User: How can a nanobody grip a mostly helical surface where hydrophobic side chains lie among charged ones? My target is a PadR family transcriptional regulator from Bacillaceae.

Target: MILANWQLTERILAKYQPLSETAFYILLSLMVQSSHGYGISKYVAELTDERIVLGSGTIYGTLNKMLKDGLVTVYADGERKKVYEITELGSSVFYREKARIKEVYDHSLTIGGDLS

Starting nanobody: EVQLLESGGGEVQPGGSLRLSCAASGFRFSLGVMSWYRQAPGKQREWVSTIINELPIEYAESVKGRFTISRDNAKNTLYLQMSSLRAEDTAVYYCATLRLTVRPGFVLIPKMYWGQGTLVTVKP

Here is the predicted structure of the unmutated complex.
Amino acid sequence: MILANWQLTERILAKYQPLSETAFYILLSLMVQSSHGYGISKYVAELTDERIVLGSGTIYGTLNKMLKDGLVTVYADGERKKVYEITELGSSVFYREKARIKEVYDHSLTIGGDLS
Amino acid sequence: EVQLLESGGGEVQPGGSLRLSCAASGFRFSLGVMSWYRQAPGKQREWVSTIINELPIEYAESVKGRFTISRDNAKNTLYLQMSSLRAEDTAVYYCATLRLTVRPGFVLIPKMYWGQGTLVTVKP
Repeated sequence: MILANWQLTERILAKYQPLSETAFYILLSLMVQSSHGYGISKYVAELTDERIVLGSGTIYGTLNKMLKDGLVTVYADGERKKVYEITELGSSVFYREKARIKEVYDHSLTIGGDLS
Repeated sequence: EVQLLESGGGEVQPGGSLRLSCAASGFRFSLGVMSWYRQAPGKQREWVSTIINELPIEYAESVKGRFTISRDNAKNTLYLQMSSLRAEDTAVYYCATLRLTVRPGFVLIPKMYWGQGTLVTVKP
């Protein structure tokens, strides 16, 4: 093994396959820009035309788990607000899930017919 | 492109200290997985330590308590503070970063990028 912690990293990454809808949209938001939790909620709500409105408990619970697992990092922005940023591991998880969703969608097309 | 440049190696007496530096570019340094490795003459390259965000830092058993990995994100620089050096610490020390890519089947494939290395010699 080139990296002695790769086994640990693999175990961490397995916790996030597949992503929940909440985790996916939180990471998607952070792929666009670093943000505090309220900003993440507003971005997701706006993106989904209010179909998905994430409560603060859900957002911070998910972010804290991801922080402990190294998918995001956090810093204070000088106003003492916590700003979250996606990491190399987090972006890898996001892209892996994006690829899974693409495959699932592509497979659904084999049914054909009126799926529009 | 990923570039890693180590410096700070040299000769030191047993019990001495050195600080190695690794200047990094070509990726978002603060968000990366950063490591030190070393290769003694005639031996395989071995892991020394890895820093990932705010995760607990782990060290190879042979260096625990003597070496400290750290980074300065403002300077895109990774450090290895070595103390209580021993003859068996003589090696070329390499800075490395791990990048991940997605392959079909949703497999993450690791790729290591390496610097050129910096030589540390602990005199008898």

Reply: It has to cover nonpolar surface without leaving buried polar groups unpaired. All structures and outcomes here are computed rather than measured, with each effect judged by comparing predicted interfaces. Numbering runs sequentially along each chain, not by an antibody scheme. Mutations are always in the binder, and each candidate is compared with the template, the best design so far.

User: What do G32->E and V33->F do in CDR1? G32 grazes target E88, and V33 rests on target L89.

Reply: The modelled interaction gets weaker, and no reliable pose emerges. Crowding or charge repulsion could be responsible, but neither mutation can be singled out.

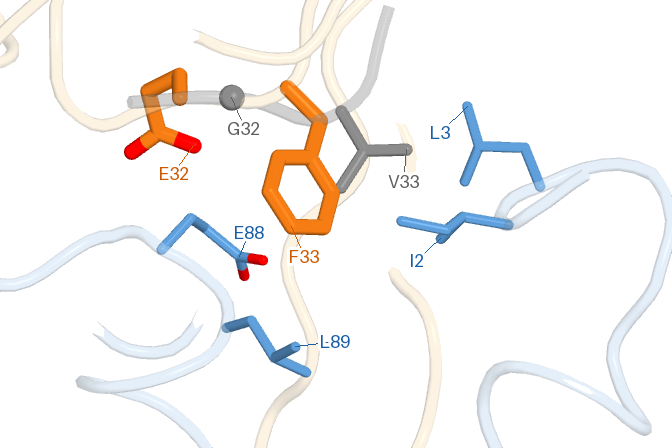
G32->E and V33->F near target E88 and L89, with old side chains gray, new ones orange and target residues blue. In every panel, a dashed line is a polar contact in that particular model; only those that persist from model to model count as bonds in the text.

User: And L31->N with F106->Y? L31 touches target E85 and T87 and shares a backbone hydrogen bond with E88. In CDR3, F106 covers target R96, A99, R100 and E103.

Reply: This pair weakens the modelled interaction and leaves the pose uncertain. Both mutations add polarity, which may disturb packing at either site.

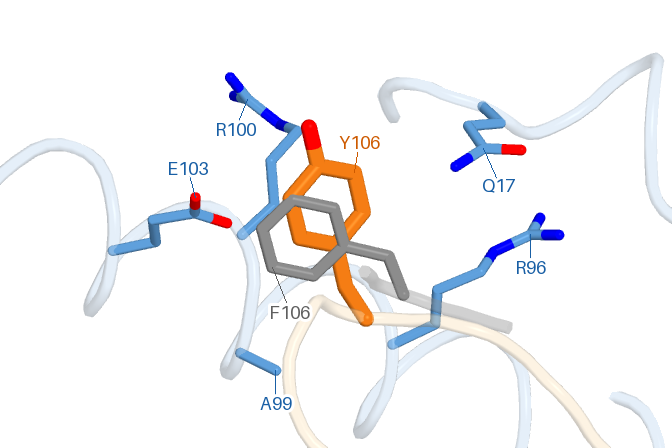
F106->Y beside target R96, A99, R100 and E103.

User: L108, in CDR3, lies against target L13, S92 and R96. What about L108->E?

Reply: Predicted binding is weaker, with no dependable placement. Burying a carboxylate beside target L13 probably costs more than the nearby arginine repays.

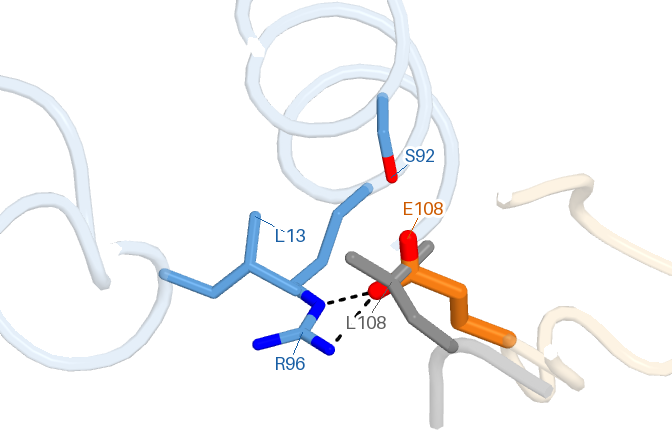
L108->E near target L13, S92 and R96.

User: What if the same leucine undergoes L108->V?

Reply: The modelled interaction gets stronger, making this the template. Valine touches target W6, L13 and R96, while binder V33, Y37 and I52 gain contacts. A shorter hydrophobic side chain may let the surfaces settle together.

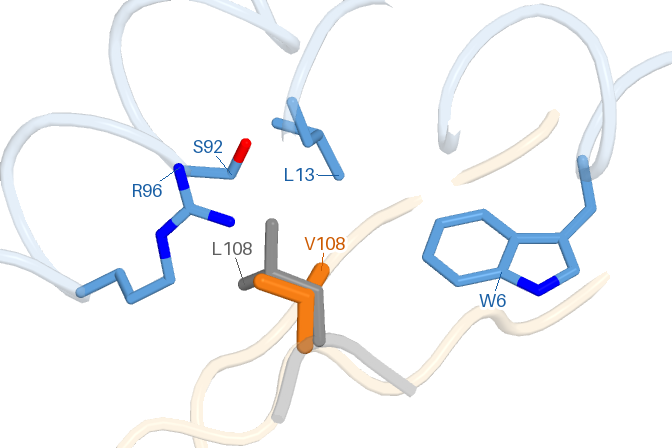
L108->V among target W6, L13, S92 and R96.

User: V102, also in CDR3, sits against target Y95 and R96. How does V102->Q fare?

Reply: The modelled interaction becomes far weaker. No trustworthy pose shows why, but a longer, polar side chain plausibly fits this patch poorly.

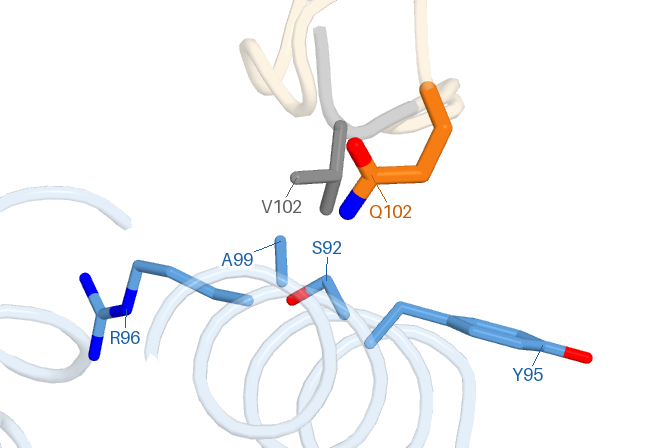
V102->Q laid onto the template's pose, near target Y95 and R96.

User: What about L31->T with P56->S? L31 meets target E85, T87 and E88, while P56 in CDR2 has no consistent partner.

Reply: Together they strengthen the modelled interaction, and both carry forward. T31 keeps those contacts, including the backbone bond, and adds target I86. S56 only brushes the target, but binder N53 gains a hydrogen bond to the backbone of target L67. Threonine may suit the target strand, or losing proline may relax CDR2.

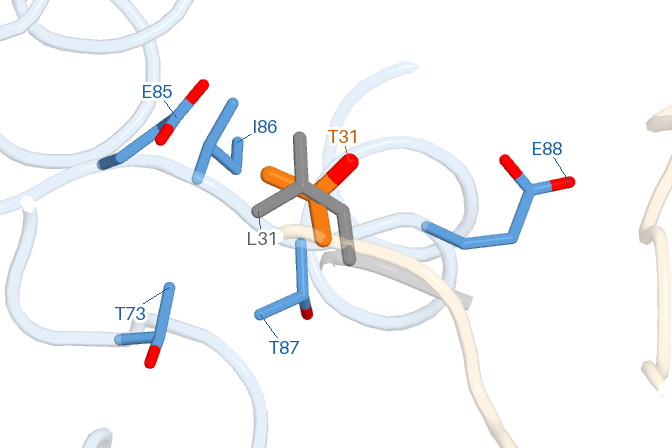
L31->T beside target E85, I86, T87 and E88.

User: And V33->I with R99->S? V33 now just skims target E88, with which R99 in CDR3 forms a salt bridge.

Reply: Predicted binding gets stronger, so this candidate becomes the template. I33 presses against target E88 and L89, while S99 hardly reaches E88. Better packing may outweigh the lost bridge, though the two effects are not separated.

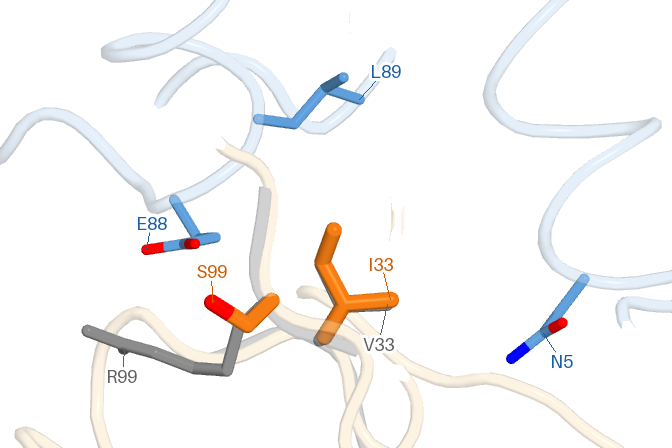
V33->I and R99->S near target E88 and L89.

User: T50 in CDR2 scarcely reaches target N5. Does T50->L matter?

Reply: The modelled interaction is about the same, so the template stays. Leucine does reach target N5, but a hydrocarbon against a polar amide may offer little.

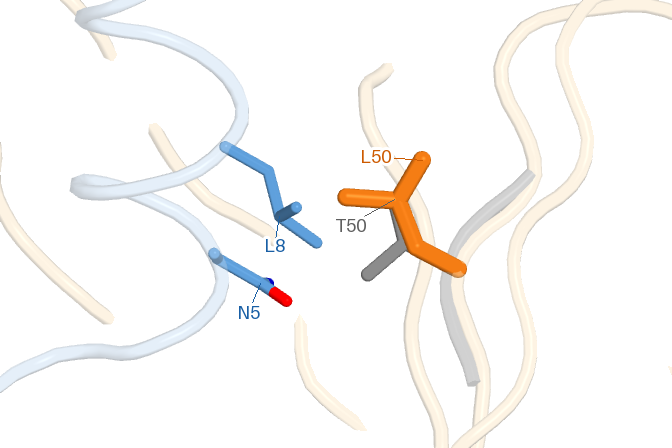
T50->L near target N5 and L8.

User: How about N53->S with L55->N? N53 hydrogen-bonds to the target backbone at L67 and V72 and touches T73. L55 leans on target L67 and K68.

Reply: That gives a weaker modelled interaction. S53 loses both hydrogen bonds, and N55 retains only target L67. Serine may be too short to span the site, although either mutation could contribute.

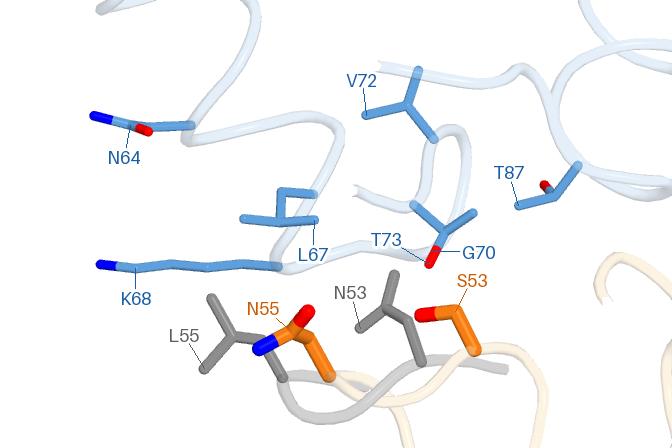
N53->S and L55->N near target L67, K68, V72 and T73.

User: What follows from S99->K with M112->H? S99 grazes target E88, and M112 in CDR3 contacts target N5.

Reply: Predicted binding holds level, and neither is kept. H112 hydrogen-bonds to target N5, perhaps an even trade for packing, while K99 forms no salt bridge.

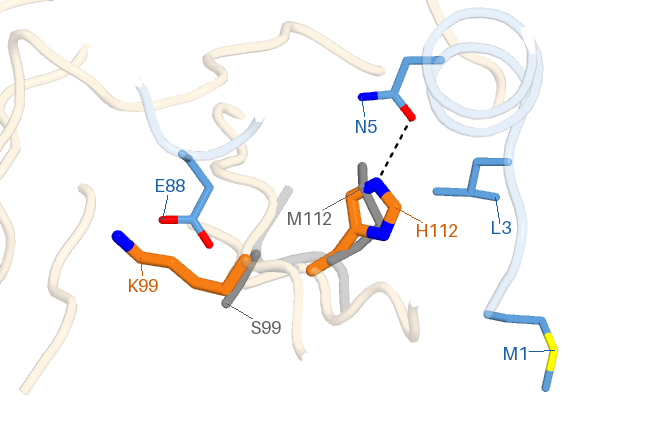
S99->K and M112->H with target N5 and E88.

User: S56 lightly brushes target residues L67 through G70. What does S56->R do?

Reply: It leaves the modelled interaction essentially unchanged, and serine stays. Arginine forms a salt bridge with target D69, bonds to the K68 backbone and touches I12. Repulsion from nearby target K15 may offset these gains.

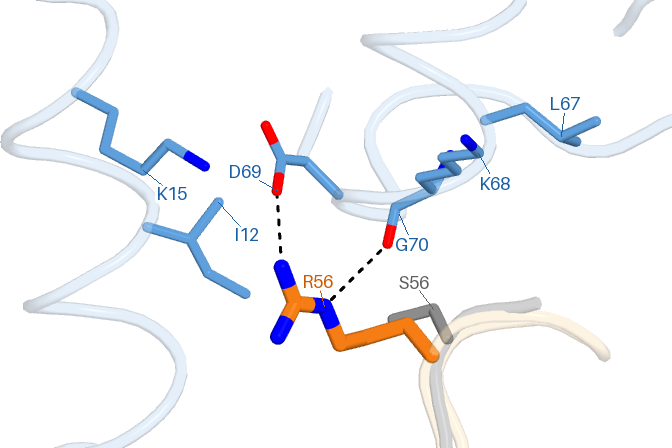
S56->R near target I12, K15, K68 and D69.

User: Suppose that serine takes S56->N, alongside V108->L? V108 currently touches target W6 and L13.

Reply: The modelled interaction weakens. N56 bonds to the target backbone at K68 and D69, while L108 exchanges target W6 for S92 and R96. The earlier single mutation at 108 makes leucine the likelier cause.

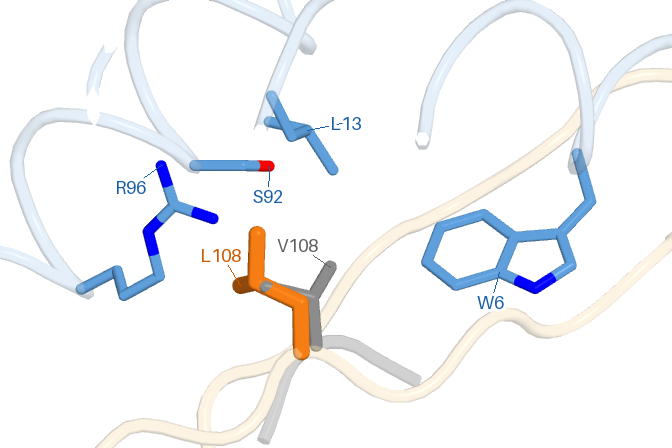
V108->L among target W6, L13, S92 and R96.

User: And T31->N with G32->Y? T31 contacts target E85 and T87 and bonds to the backbone of E88, which G32 only skims.

Reply: Predicted binding comes out weaker. N31 adds hydrogen bonds to target E85 and I86, and Y32 bonds to target E88, but binder I33, W47 and I52 each lose a packing contact. The new bonds may not repay that disruption.

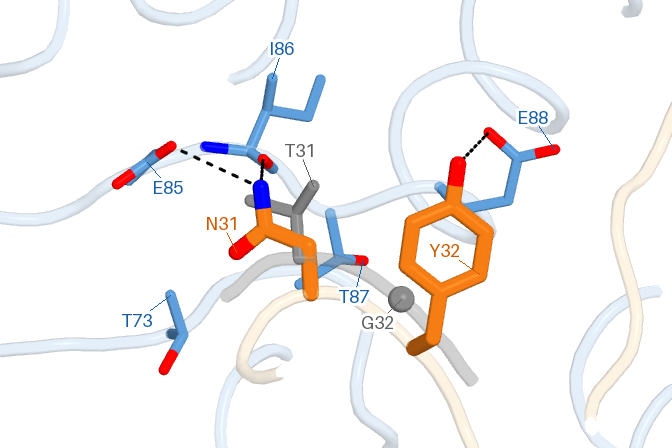
T31->N and G32->Y beside target E85, I86, T87 and E88.

User: L100 in CDR3 nestles against target W6, L89 and S92, and its backbone bonds to target E88. What about L100->F?

Reply: There is little change in the modelled interaction, so leucine remains. Phenylalanine keeps the bond and lies against target E88 and S92. New contacts elsewhere may compensate for leaving target W6 and L89.

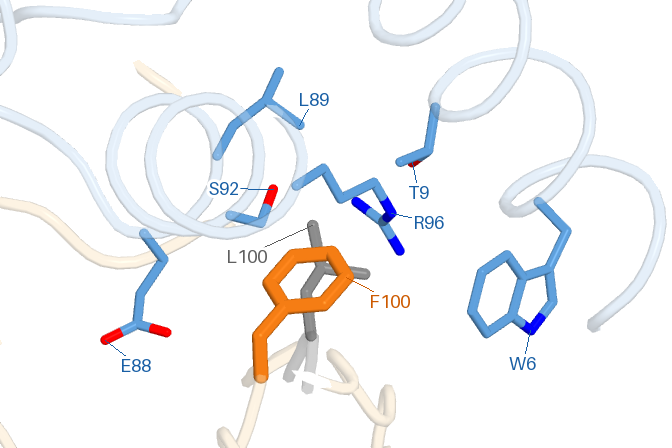
L100->F near target W6, E88, L89 and S92.

User: G32 and S99 both sit at the fringe of target E88. How do G32->A and S99->R fare?

Reply: Predicted binding is comparable, and the template stands. R99 restores the salt bridge, A32 has no steady partner, and binder Y37 and M112 lose interactions with target N5. The bridge seems to bring little net benefit in this pairing.

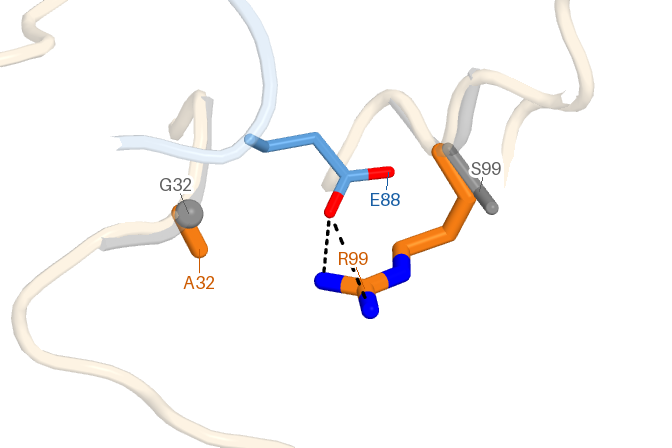
G32->A and S99->R beside target E88.

User: What does L100->I do to the leucine lying on target W6, L89 and S92?

Reply: It makes the modelled interaction weaker. Isoleucine keeps the backbone bond and touches target W6 and S92 but loses L89, while binder V108 loses target L13. Branching nearer the backbone may shift the loop.

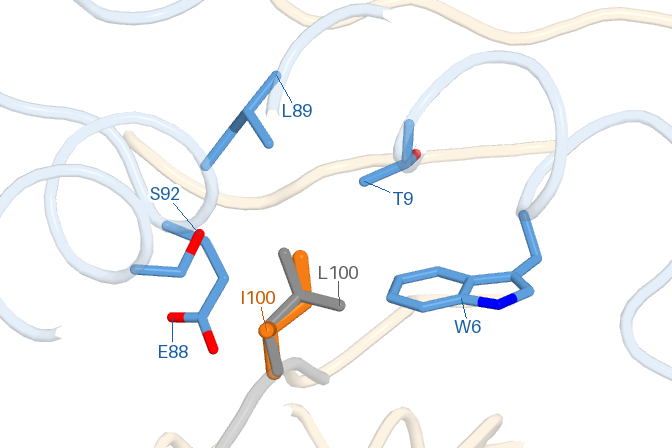
L100->I among target W6, L89 and S92.

User: And L55->A, where leucine rests on target L67 and K68?

Reply: The modelled interaction hardly changes, so the template is retained. Alanine touches both residues, suggesting that leucine's extra bulk is dispensable.

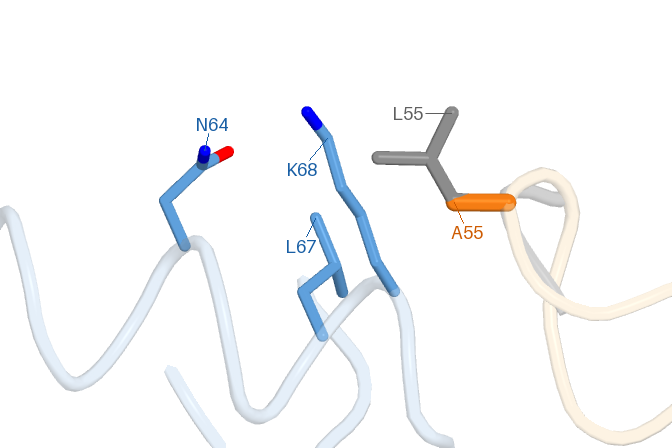
L55->A beside target L67 and K68.

User: Which design ranks highest overall?

Reply: The one carrying L31->T, V33->I, P56->S, R99->S and L108->V. Its interface is confidently predicted, and its modelled interaction is far stronger than that of the starting nanobody.

Its sequence: EVQLLESGGGEVQPGGSLRLSCAASGFRFSTGIMSWYRQAPGKQREWVSTIINELSIEYAESVKGRFTISRDNAKNTLYLQMSSLRAEDTAVYYCATLSLTVRPGFVVIPKMYWGQGTLVTVKP

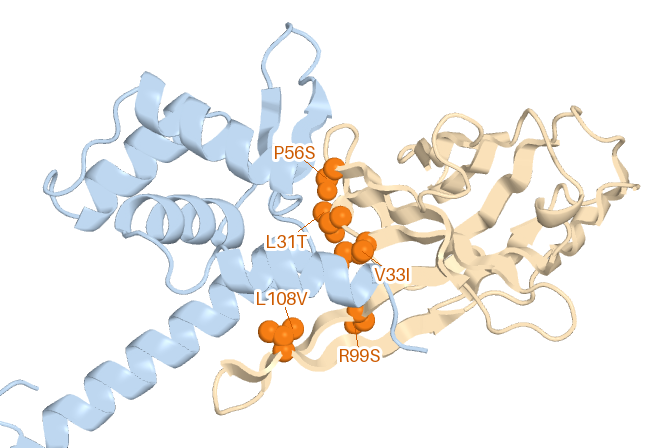
The whole final complex, with the target pale blue, the binder pale orange and side chains that differ from the start as orange spheres.

User: So what does this target want from a binder?

Reply: The predictions favor a hydrophobic CDR3 shaped to the target's helices. That means L100 on target W6, L89 and S92, a compact V102 on target Y95 and R96, and V108 on target W6 and L13. Binder F106 covers the stretch from target R96 to E103, though it is never varied alone.

Around this core, they favor T31 with its backbone bond to target E88, a small residue at 32, I33 against target L89, and N53 bonding to the target backbone. These preferences all rest on paired mutations. Binder positions 50, 55, 56, 99 and 112 appear more tolerant.

They disfavor glutamine at 102, glutamate or the longer leucine at 108, isoleucine at 100, and probably bulk at 32. Extra salt bridges and hydrogen bonds bring no dependable predicted gain, so avoid trading close packing for them.